Interviewer: How does a binder grip a site where acidic side chains sit beside hydrophobic ones and an exposed stretch of backbone? That is the problem posed by this DUF2442 domain-containing protein from Chromatiaceae.

The target sequence is: MKLKHAHHLGAYRFALTFADGQVIECDLRELIGQHIAENEVPTAHVDLAWGCLEFLNGQVDIAPETLARYVGVLQERMRLDRI

The starting nanobody is: QLQLVETGGGLVKPGGSLRLSCVVSGFTVSDYRMAWVRQAPGKELEWVSDIDEKDGKIYYADSVKGRFTISTDNAKNTLYLQMSSLKPEDTAVYYCARYSVLSDGGLHYWGQGTQVTVSS

Structure prediction before any mutation:
């Protein structure tokens, strides 16, 4: 499920809008904290072509399905990696 | 900014060979896990192979194991898929892709694809 919009609320908190219109307020610290320092969180940007949340000009990105599952808006999906 | 460009597709007879290339700009191929995926006409996307040079692990789908070889050339920042013993069921558009950094299997950046047609 593609991400449509991300609004940074401070620290690691976001209001996320998904393509189906669901809006979720969440804390992403545990998901991204080892990759993104708190002062780097404002680099957050949605790549609308792919529906991905990314940081640091695309150097760190989150698959939209991974983000949706983390915040509880996505049911189990088919994966395109090994299996 | 980030760009993946697949080339090397074409028409080939059964039993033939092709090498697909994916020239990458905007990131270093060896820093990420990279994949080839394909989509045959009227079918869902199928994972073909992936490689991560940092851990040295390479995986293949059963349907291509022993026939296809994934590799990289870091000097050219290029991902390859060497295909041999091609079959009509290998006919598909082949995409090069990068796994997302934060992912349980998700792909983010994709090329536009290159058509491979295996036909008499």
């Amino acid at each position: 499920m593609k991400l449509k919009h991300a609004h940074h609320l401070g620290a690691y908190r976001f209001a996320l809008t998904f393509a189906d219109g669901q809006v979720i307020e969440c804390d992403l610290r545990e998901l991204i904290g080892q990759h993104i320092a708190e002062n780097e969180v404002p680099t957050a940007h949605v790549d609308l072509a792919w529906g991905c949340l990314e940081f640091l000009n695309g150097q760190v990105d989150i698959a939209p399905e991974t983000l949706a599952r983390y915040v509880g808006v996505l049911q189990e999906r088919m994966r395109l990696d090994r299996i | 900014q980030l760009q993946l460009v697949e080339t090397g597709g074409g028409l080939v007879k059964p039993g033939g060979s092709l090498r697909l290339s994916c020239v990458v700009s905007g990131f270093t191929v060896s820093d990420y896990r990279m994949a080839w995926v394909r989509q045959a006409p009227g079918k869902e996307l199928e994972w073909v192979s992936d490689i991560d040079e940092k851990d040295g692990k390479i995986y293949y789908a059963d349907s291509v194991k022993g026939r296809f070889t994934i590799s990289t050339d870091n000097a050219k920042n290029t991902l390859y898929l060497q295909m041999s013993s091609l079959k009509p069921e290998d006919t598909a558009v082949y995409y090069c892709a990068r796994y997302s950094v934060l992912s349980d299997g998700g792909l983010h950046y994709w090329g536009q694809g290159t058509q491979v047609t295996v036909s008499s």

Designer: The structures here are modelled, so read every effect on binding as a prediction. Numbering runs sequentially along each chain, with no antibody scheme. The binder works mainly through its CDR3 loop, which pairs with the target's backbone around D61.

Interviewer: Is the variant with D to I at position 50, V to A at position 101 and G to Q at position 105 a better binder than the start?

Designer: No, it is predicted to be poorer. Binder D50 originally forms a salt bridge with target R82, and binder V101 rests against target V60. The swaps remove that charge and shrink that side chain, but the variant has no reliable placement, and the blame can't be divided.

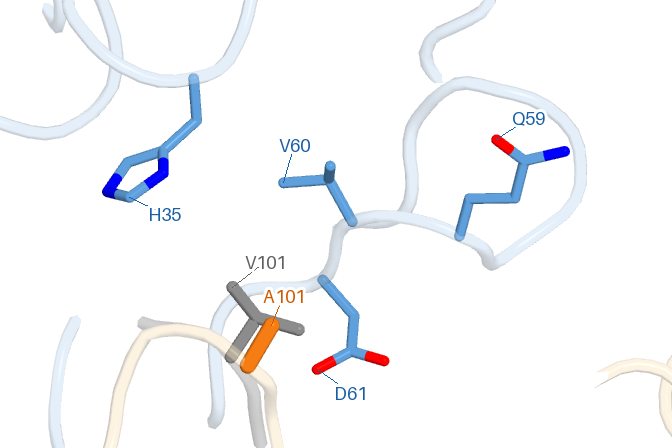
V to A at position 101, with the old side chain gray, the new one orange, and target H35, Q59, V60 and D61 blue. Each close-up shows one of several predicted models, with close polar atoms joined by dashes; the text follows the consensus of the predictions, so the two can differ.

Interviewer: Does R to Y at position 98 bring stronger binding?

Designer: No, predicted binding weakens. The arginine pairs with target D61 and hydrogen-bonds to the backbone of target G58. Tyrosine has no positive charge, which may be why no clear binding mode emerges.

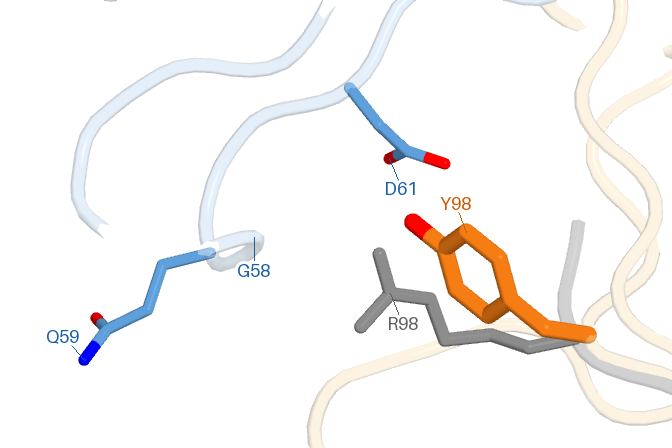
R to Y at position 98, laid onto the earlier pose, near target G58, Q59 and D61.

Interviewer: Do S to M at position 103, G to H at position 105 and G to M at position 106 make the binder less effective?

Designer: Yes, less effective in the prediction, with an uncertain pose. The original residues only graze the target, so lost contacts explain little. The loop may need their small size or flexibility.

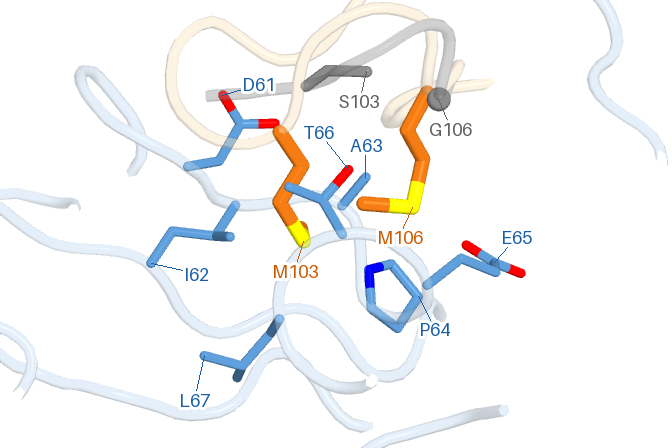
G to M at position 106 and S to M at position 103, laid onto the earlier pose, beside target D61 through L67.

Interviewer: Weaker or stronger with only S to L at position 103?

Designer: Weaker, as modelled. The serine just brushes target A63 and T66, and the leucine variant can't be placed reliably, so the contacts leave this unexplained.

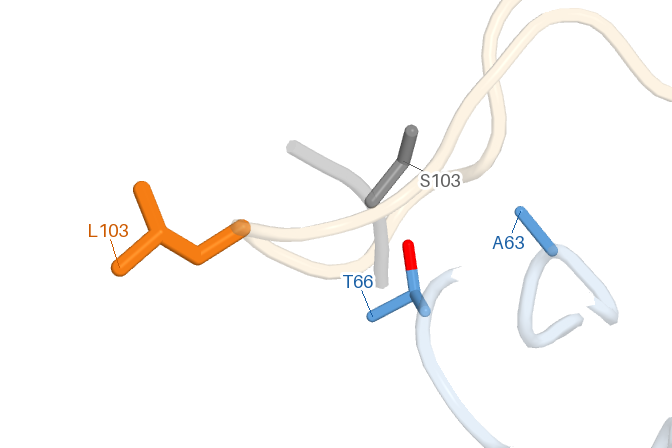
S to L at position 103, laid onto the earlier pose, with target A63 and T66.

Interviewer: Is L to D at position 102 predicted to bind more strongly?

Designer: No, it appears to bind more weakly. The leucine nestles against target I32, H35 and I62 while its backbone bonds to target D61 and A63. Aspartate gives no settled pose, plausibly because burying a charge in that largely hydrophobic patch is costly.

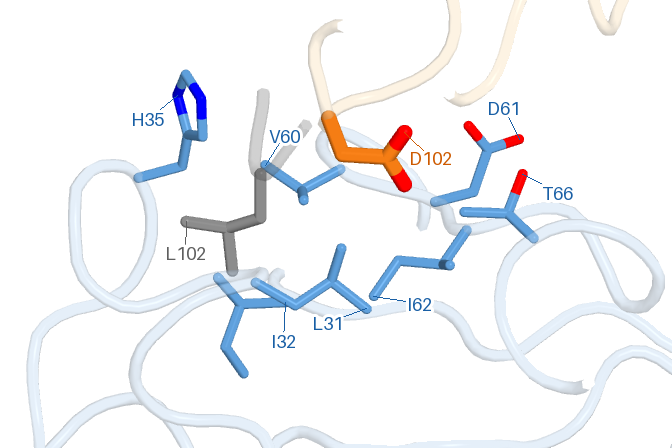
L to D at position 102, among target L31, I32, H35 and I62.

Interviewer: The start is still the running best, then. Does H to R at position 108 make a better binder?

Designer: Yes, a far better one by prediction, and it becomes the running best. The histidine hydrogen-bonds to target D47 and D61. Arginine makes salt bridges with both and with target E54, while still lying against target W50. Its reach and charge probably suit this acidic cluster. Elsewhere, binder W47 picks up target I83, while binder Y109 and W110 lose their contacts.

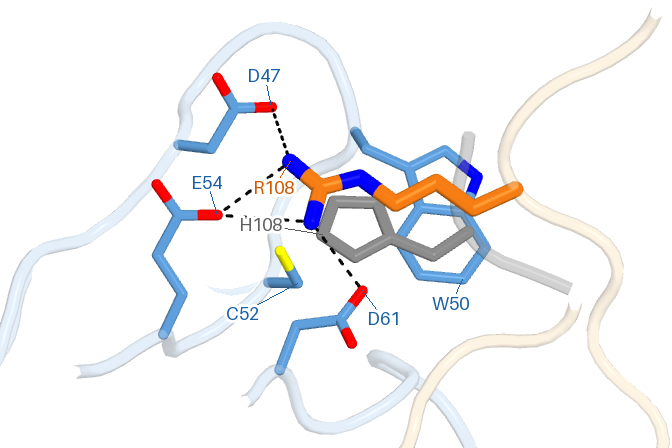
H to R at position 108, with target D47, W50, C52, E54 and D61.

Interviewer: Does Y to L at position 32 strengthen binding over that running best?

Designer: No, computed binding weakens. This CDR1 tyrosine hydrogen-bonds to the backbone of target Q59, which a leucine side chain cannot do. Leucine finds no lasting contact and the binder shifts, suggesting that the tyrosine helps set its orientation.

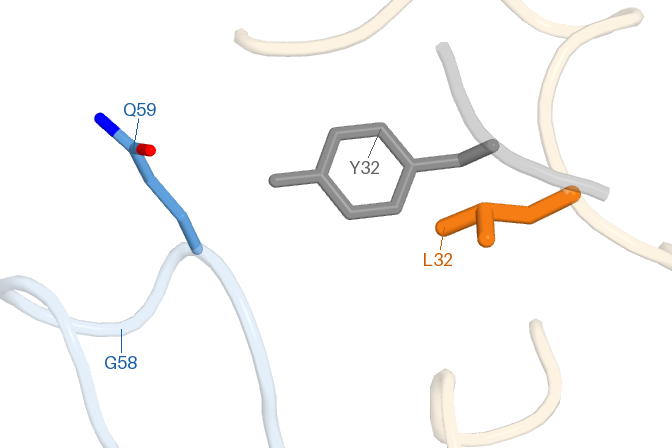
Y to L at position 32, near target G58 and Q59.

Interviewer: Does L to N at position 102 leave the binder less effective?

Designer: Yes, it is predicted to be far less effective, with no dependable pose. Asparagine is neutral, so charge alone can't explain both losses here. The patch around target I32 and I62 seems to want a hydrophobic partner.

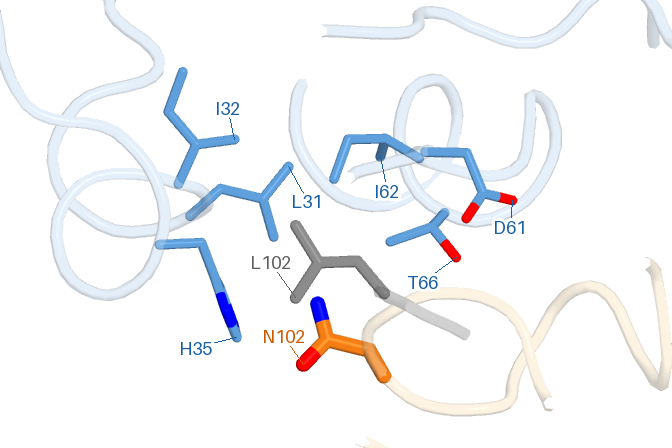
L to N at position 102, among target L31, I32, H35 and I62.

Interviewer: Weaker or stronger with S to H at position 103, L to M at position 107 and R to A at position 108?

Designer: Much weaker, in the model. The binder moves, with its H103 grazing target L31, its M107 meeting target L80, and its A108 lying against target C52, D61 and A63. That packing probably can't repay the lost salt bridges, though the swaps aren't separated.

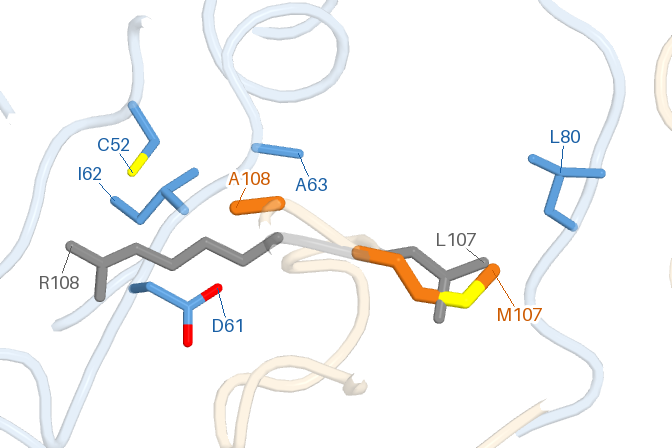
R to A at position 108 and L to M at position 107, with the old binder laid onto the new pose, near target C52, D61, A63 and L80.

Interviewer: Is tighter binding predicted with T to D at position 28, V to F at position 101 and R to G at position 108?

Designer: No, it appears far weaker, and the placement is uncertain. Binder T28 has no stable contact to lose. Phenylalanine might crowd target V60, and glycine leaves the acidic cluster without its arginine.

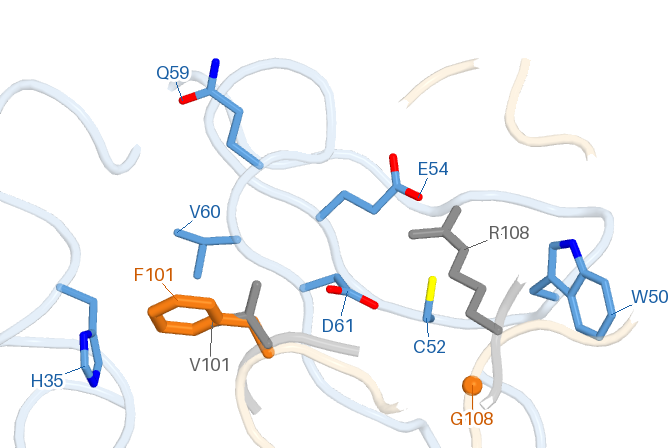
V to F at position 101 and R to G at position 108, with target H35, W50, E54, V60 and D61.

Interviewer: Is R to G at position 108, on its own, better than the running best?

Designer: No, it is expected to be a far poorer binder, and no clear pose forms. This swap suffices for a large loss, probably because it removes both the salt bridges and the packing against target W50.

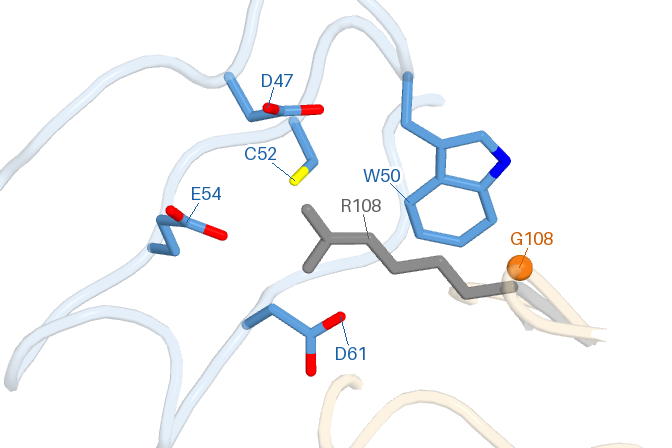
R to G at position 108, laid onto the earlier pose, with target D47, W50, E54 and D61.

Interviewer: Do Y to H at position 32, V to N at position 101 and L to S at position 102 bring stronger binding?

Designer: No, predicted binding falls sharply, with no trustworthy pose. The side chains that cover target V60, I32 and I62 turn polar, and the tyrosine that reaches target Q59 goes. This fits the earlier losses at positions 32 and 102 without isolating a cause.

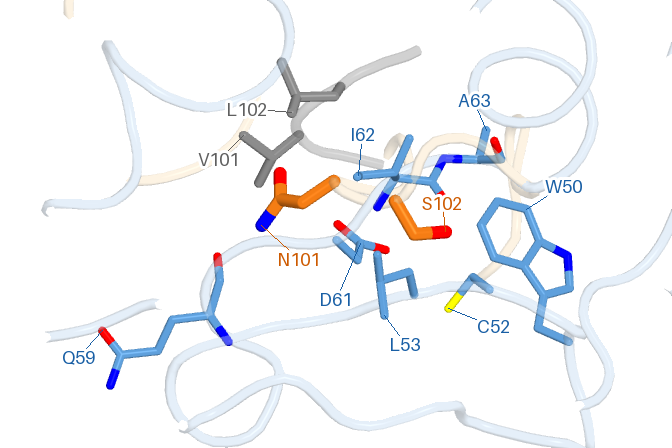
L to S at position 102 and V to N at position 101, laid onto the earlier pose, near target Q59, D61, I62 and A63.

Interviewer: Do S to A at position 100, V to T at position 101 and L to F at position 107 make it less effective?

Designer: No, it is predicted to be far more effective, and all three swaps join R108 in the running best. Binder A100 gives up serine's hydrogen bond to target D61 but fits against target W50, D61 and I62 as well as A63. Threonine, shaped like valine but bearing a hydroxyl, keeps the backbone pairing and the contact with target V60. It adds packing against target H35 and hydrogen bonds to target Q59 and D61. Binder F107, like the leucine, only skims target W50. The contacts point to positions 100 and 101, but no swap can claim the gain alone.

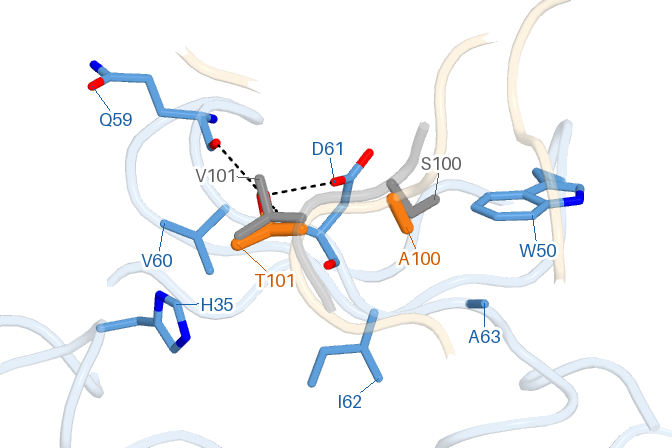
V to T at position 101 and S to A at position 100, with target H35, W50 and Q59 through A63.

Interviewer: Weaker or stronger with G to V at position 106?

Designer: Weaker, by prediction. Glycine has no regular partner, whereas valine reaches target W50 and A63. However, binder A100 loses its packing with target D61 and I62, and binder D104 loses its backbone bond to target T66. The added bulk seems to unseat its neighbours.

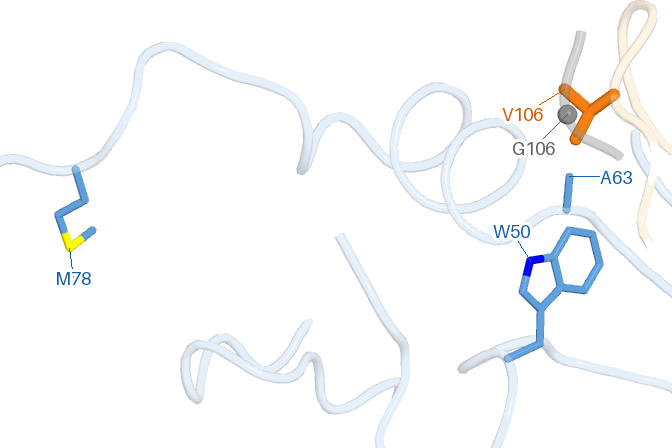
G to V at position 106, with target W50, A63 and M78.

Interviewer: Is stronger binding predicted for Y to S at position 59, S to F at position 103 and D to Y at position 104?

Designer: No, it appears much weaker. Binder Y104 leans on target T66 but lacks aspartate's side-chain hydrogen bond there and its salt bridge with target R69. Binder positions 59 and 103 make little or no contact either way, so the lost acid is a plausible cause, though not an isolated one.

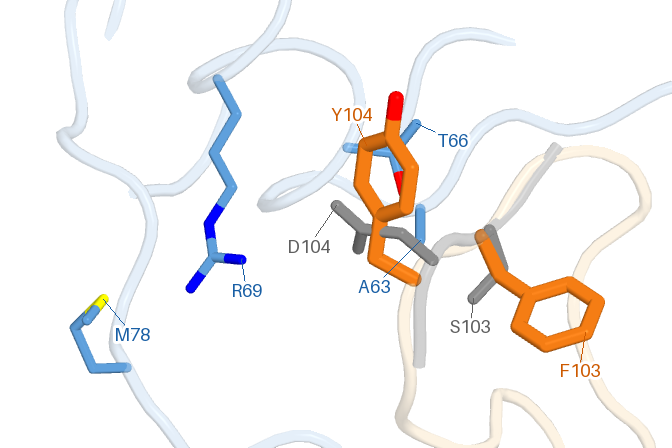
D to Y at position 104 and S to F at position 103, with target A63, T66, R69 and M78.

Interviewer: Does F to W at position 107 give a better binder?

Designer: No, a far poorer one, as computed. Phenylalanine hardly touches target W50, tryptophan holds no contact, and the pose moves. Direct contacts don't explain so large a loss, but the bigger ring may disturb the loop.

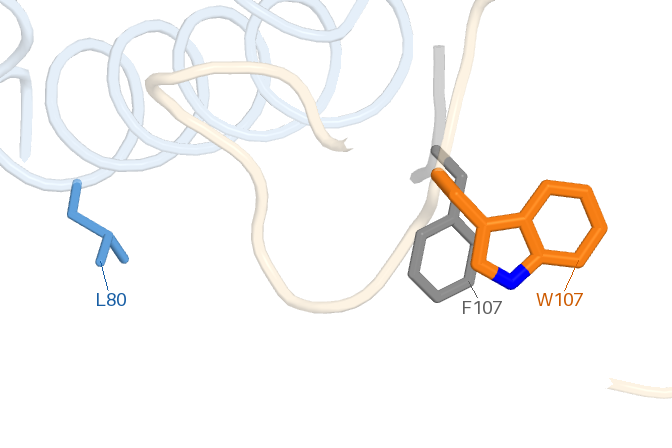
F to W at position 107, with target L80.

Interviewer: Does stronger binding follow from Y to H at position 32, Y to P at position 99 and F to L at position 107?

Designer: No, modelled binding weakens greatly, and the pose is unresolved. Of the original residues, only binder Y32 has a firm contact, with target Q59. Proline could also distort the backbone leading into the paired stretch of CDR3.

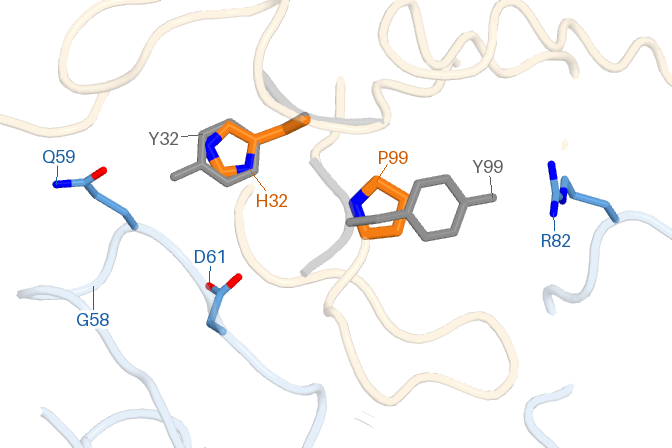
Y to H at position 32 and Y to P at position 99, laid onto the earlier pose, with target G58, Q59, D61 and R82.

Interviewer: Is the binder less effective with Y to T at position 32, T to I at position 101 and D to Y at position 104?

Designer: Yes, far less effective in the prediction. Binder T32 misses target Q59, binder I101 keeps the backbone pairing but loses threonine's extra hydrogen bonds, and binder Y104 merely packs against target R69 where there was a salt bridge. Each of these polar losses may contribute.

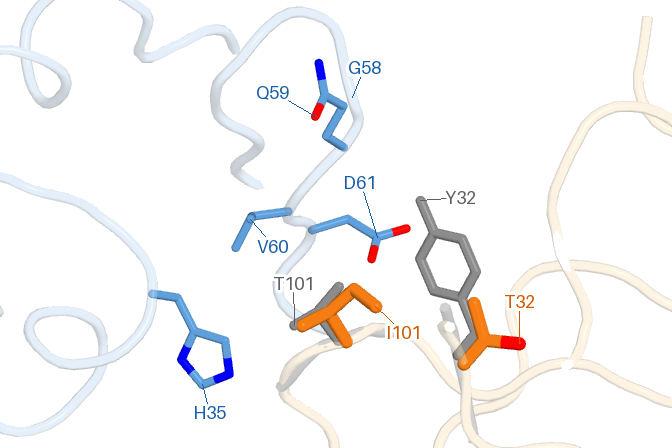
T to I at position 101 and Y to T at position 32, with target H35 and G58 through D61.

Interviewer: Which design comes out best overall?

Designer: The one carrying S to A at position 100, V to T at position 101, L to F at position 107 and H to R at position 108. It is predicted to bind far better than the start, with a confidently modelled interface.

Its sequence is: QLQLVETGGGLVKPGGSLRLSCVVSGFTVSDYRMAWVRQAPGKELEWVSDIDEKDGKIYYADSVKGRFTISTDNAKNTLYLQMSSLKPEDTAVYYCARYATLSDGGFRYWGQGTQVTVSS

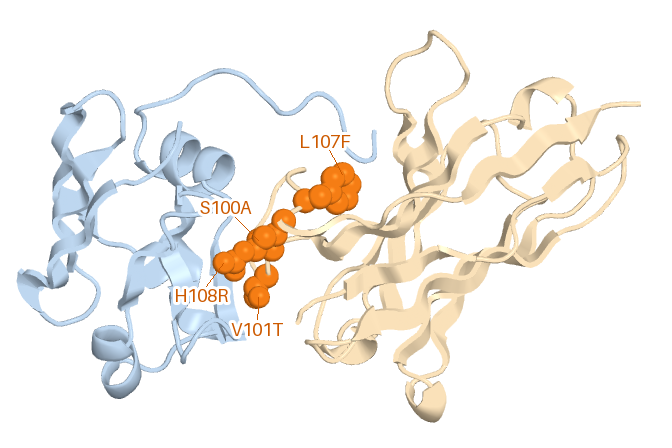
The whole final complex, with the target pale blue, the binder pale orange, and side chains that differ from the start as orange spheres.

Interviewer: What does this target want from a binder?

Designer: The predictions favor a CDR3 that pairs with the target's backbone at D61 and A63. Single swaps support arginine at binder position 108 for the acidic cluster, another at 98 for target D61, leucine at 102 for the hydrophobic patch, and tyrosine at 32 for the backbone of target Q59. Combined swaps suggest, less firmly, a small nonpolar residue at binder position 100, threonine at 101, and aspartate at 104 facing target T66 and R69.

They disfavor polar residues at binder position 102, losing either arginine, extra bulk at 103 or 106, and tryptophan at 107. In this loop, a residue that scarcely meets the target is not necessarily free to grow.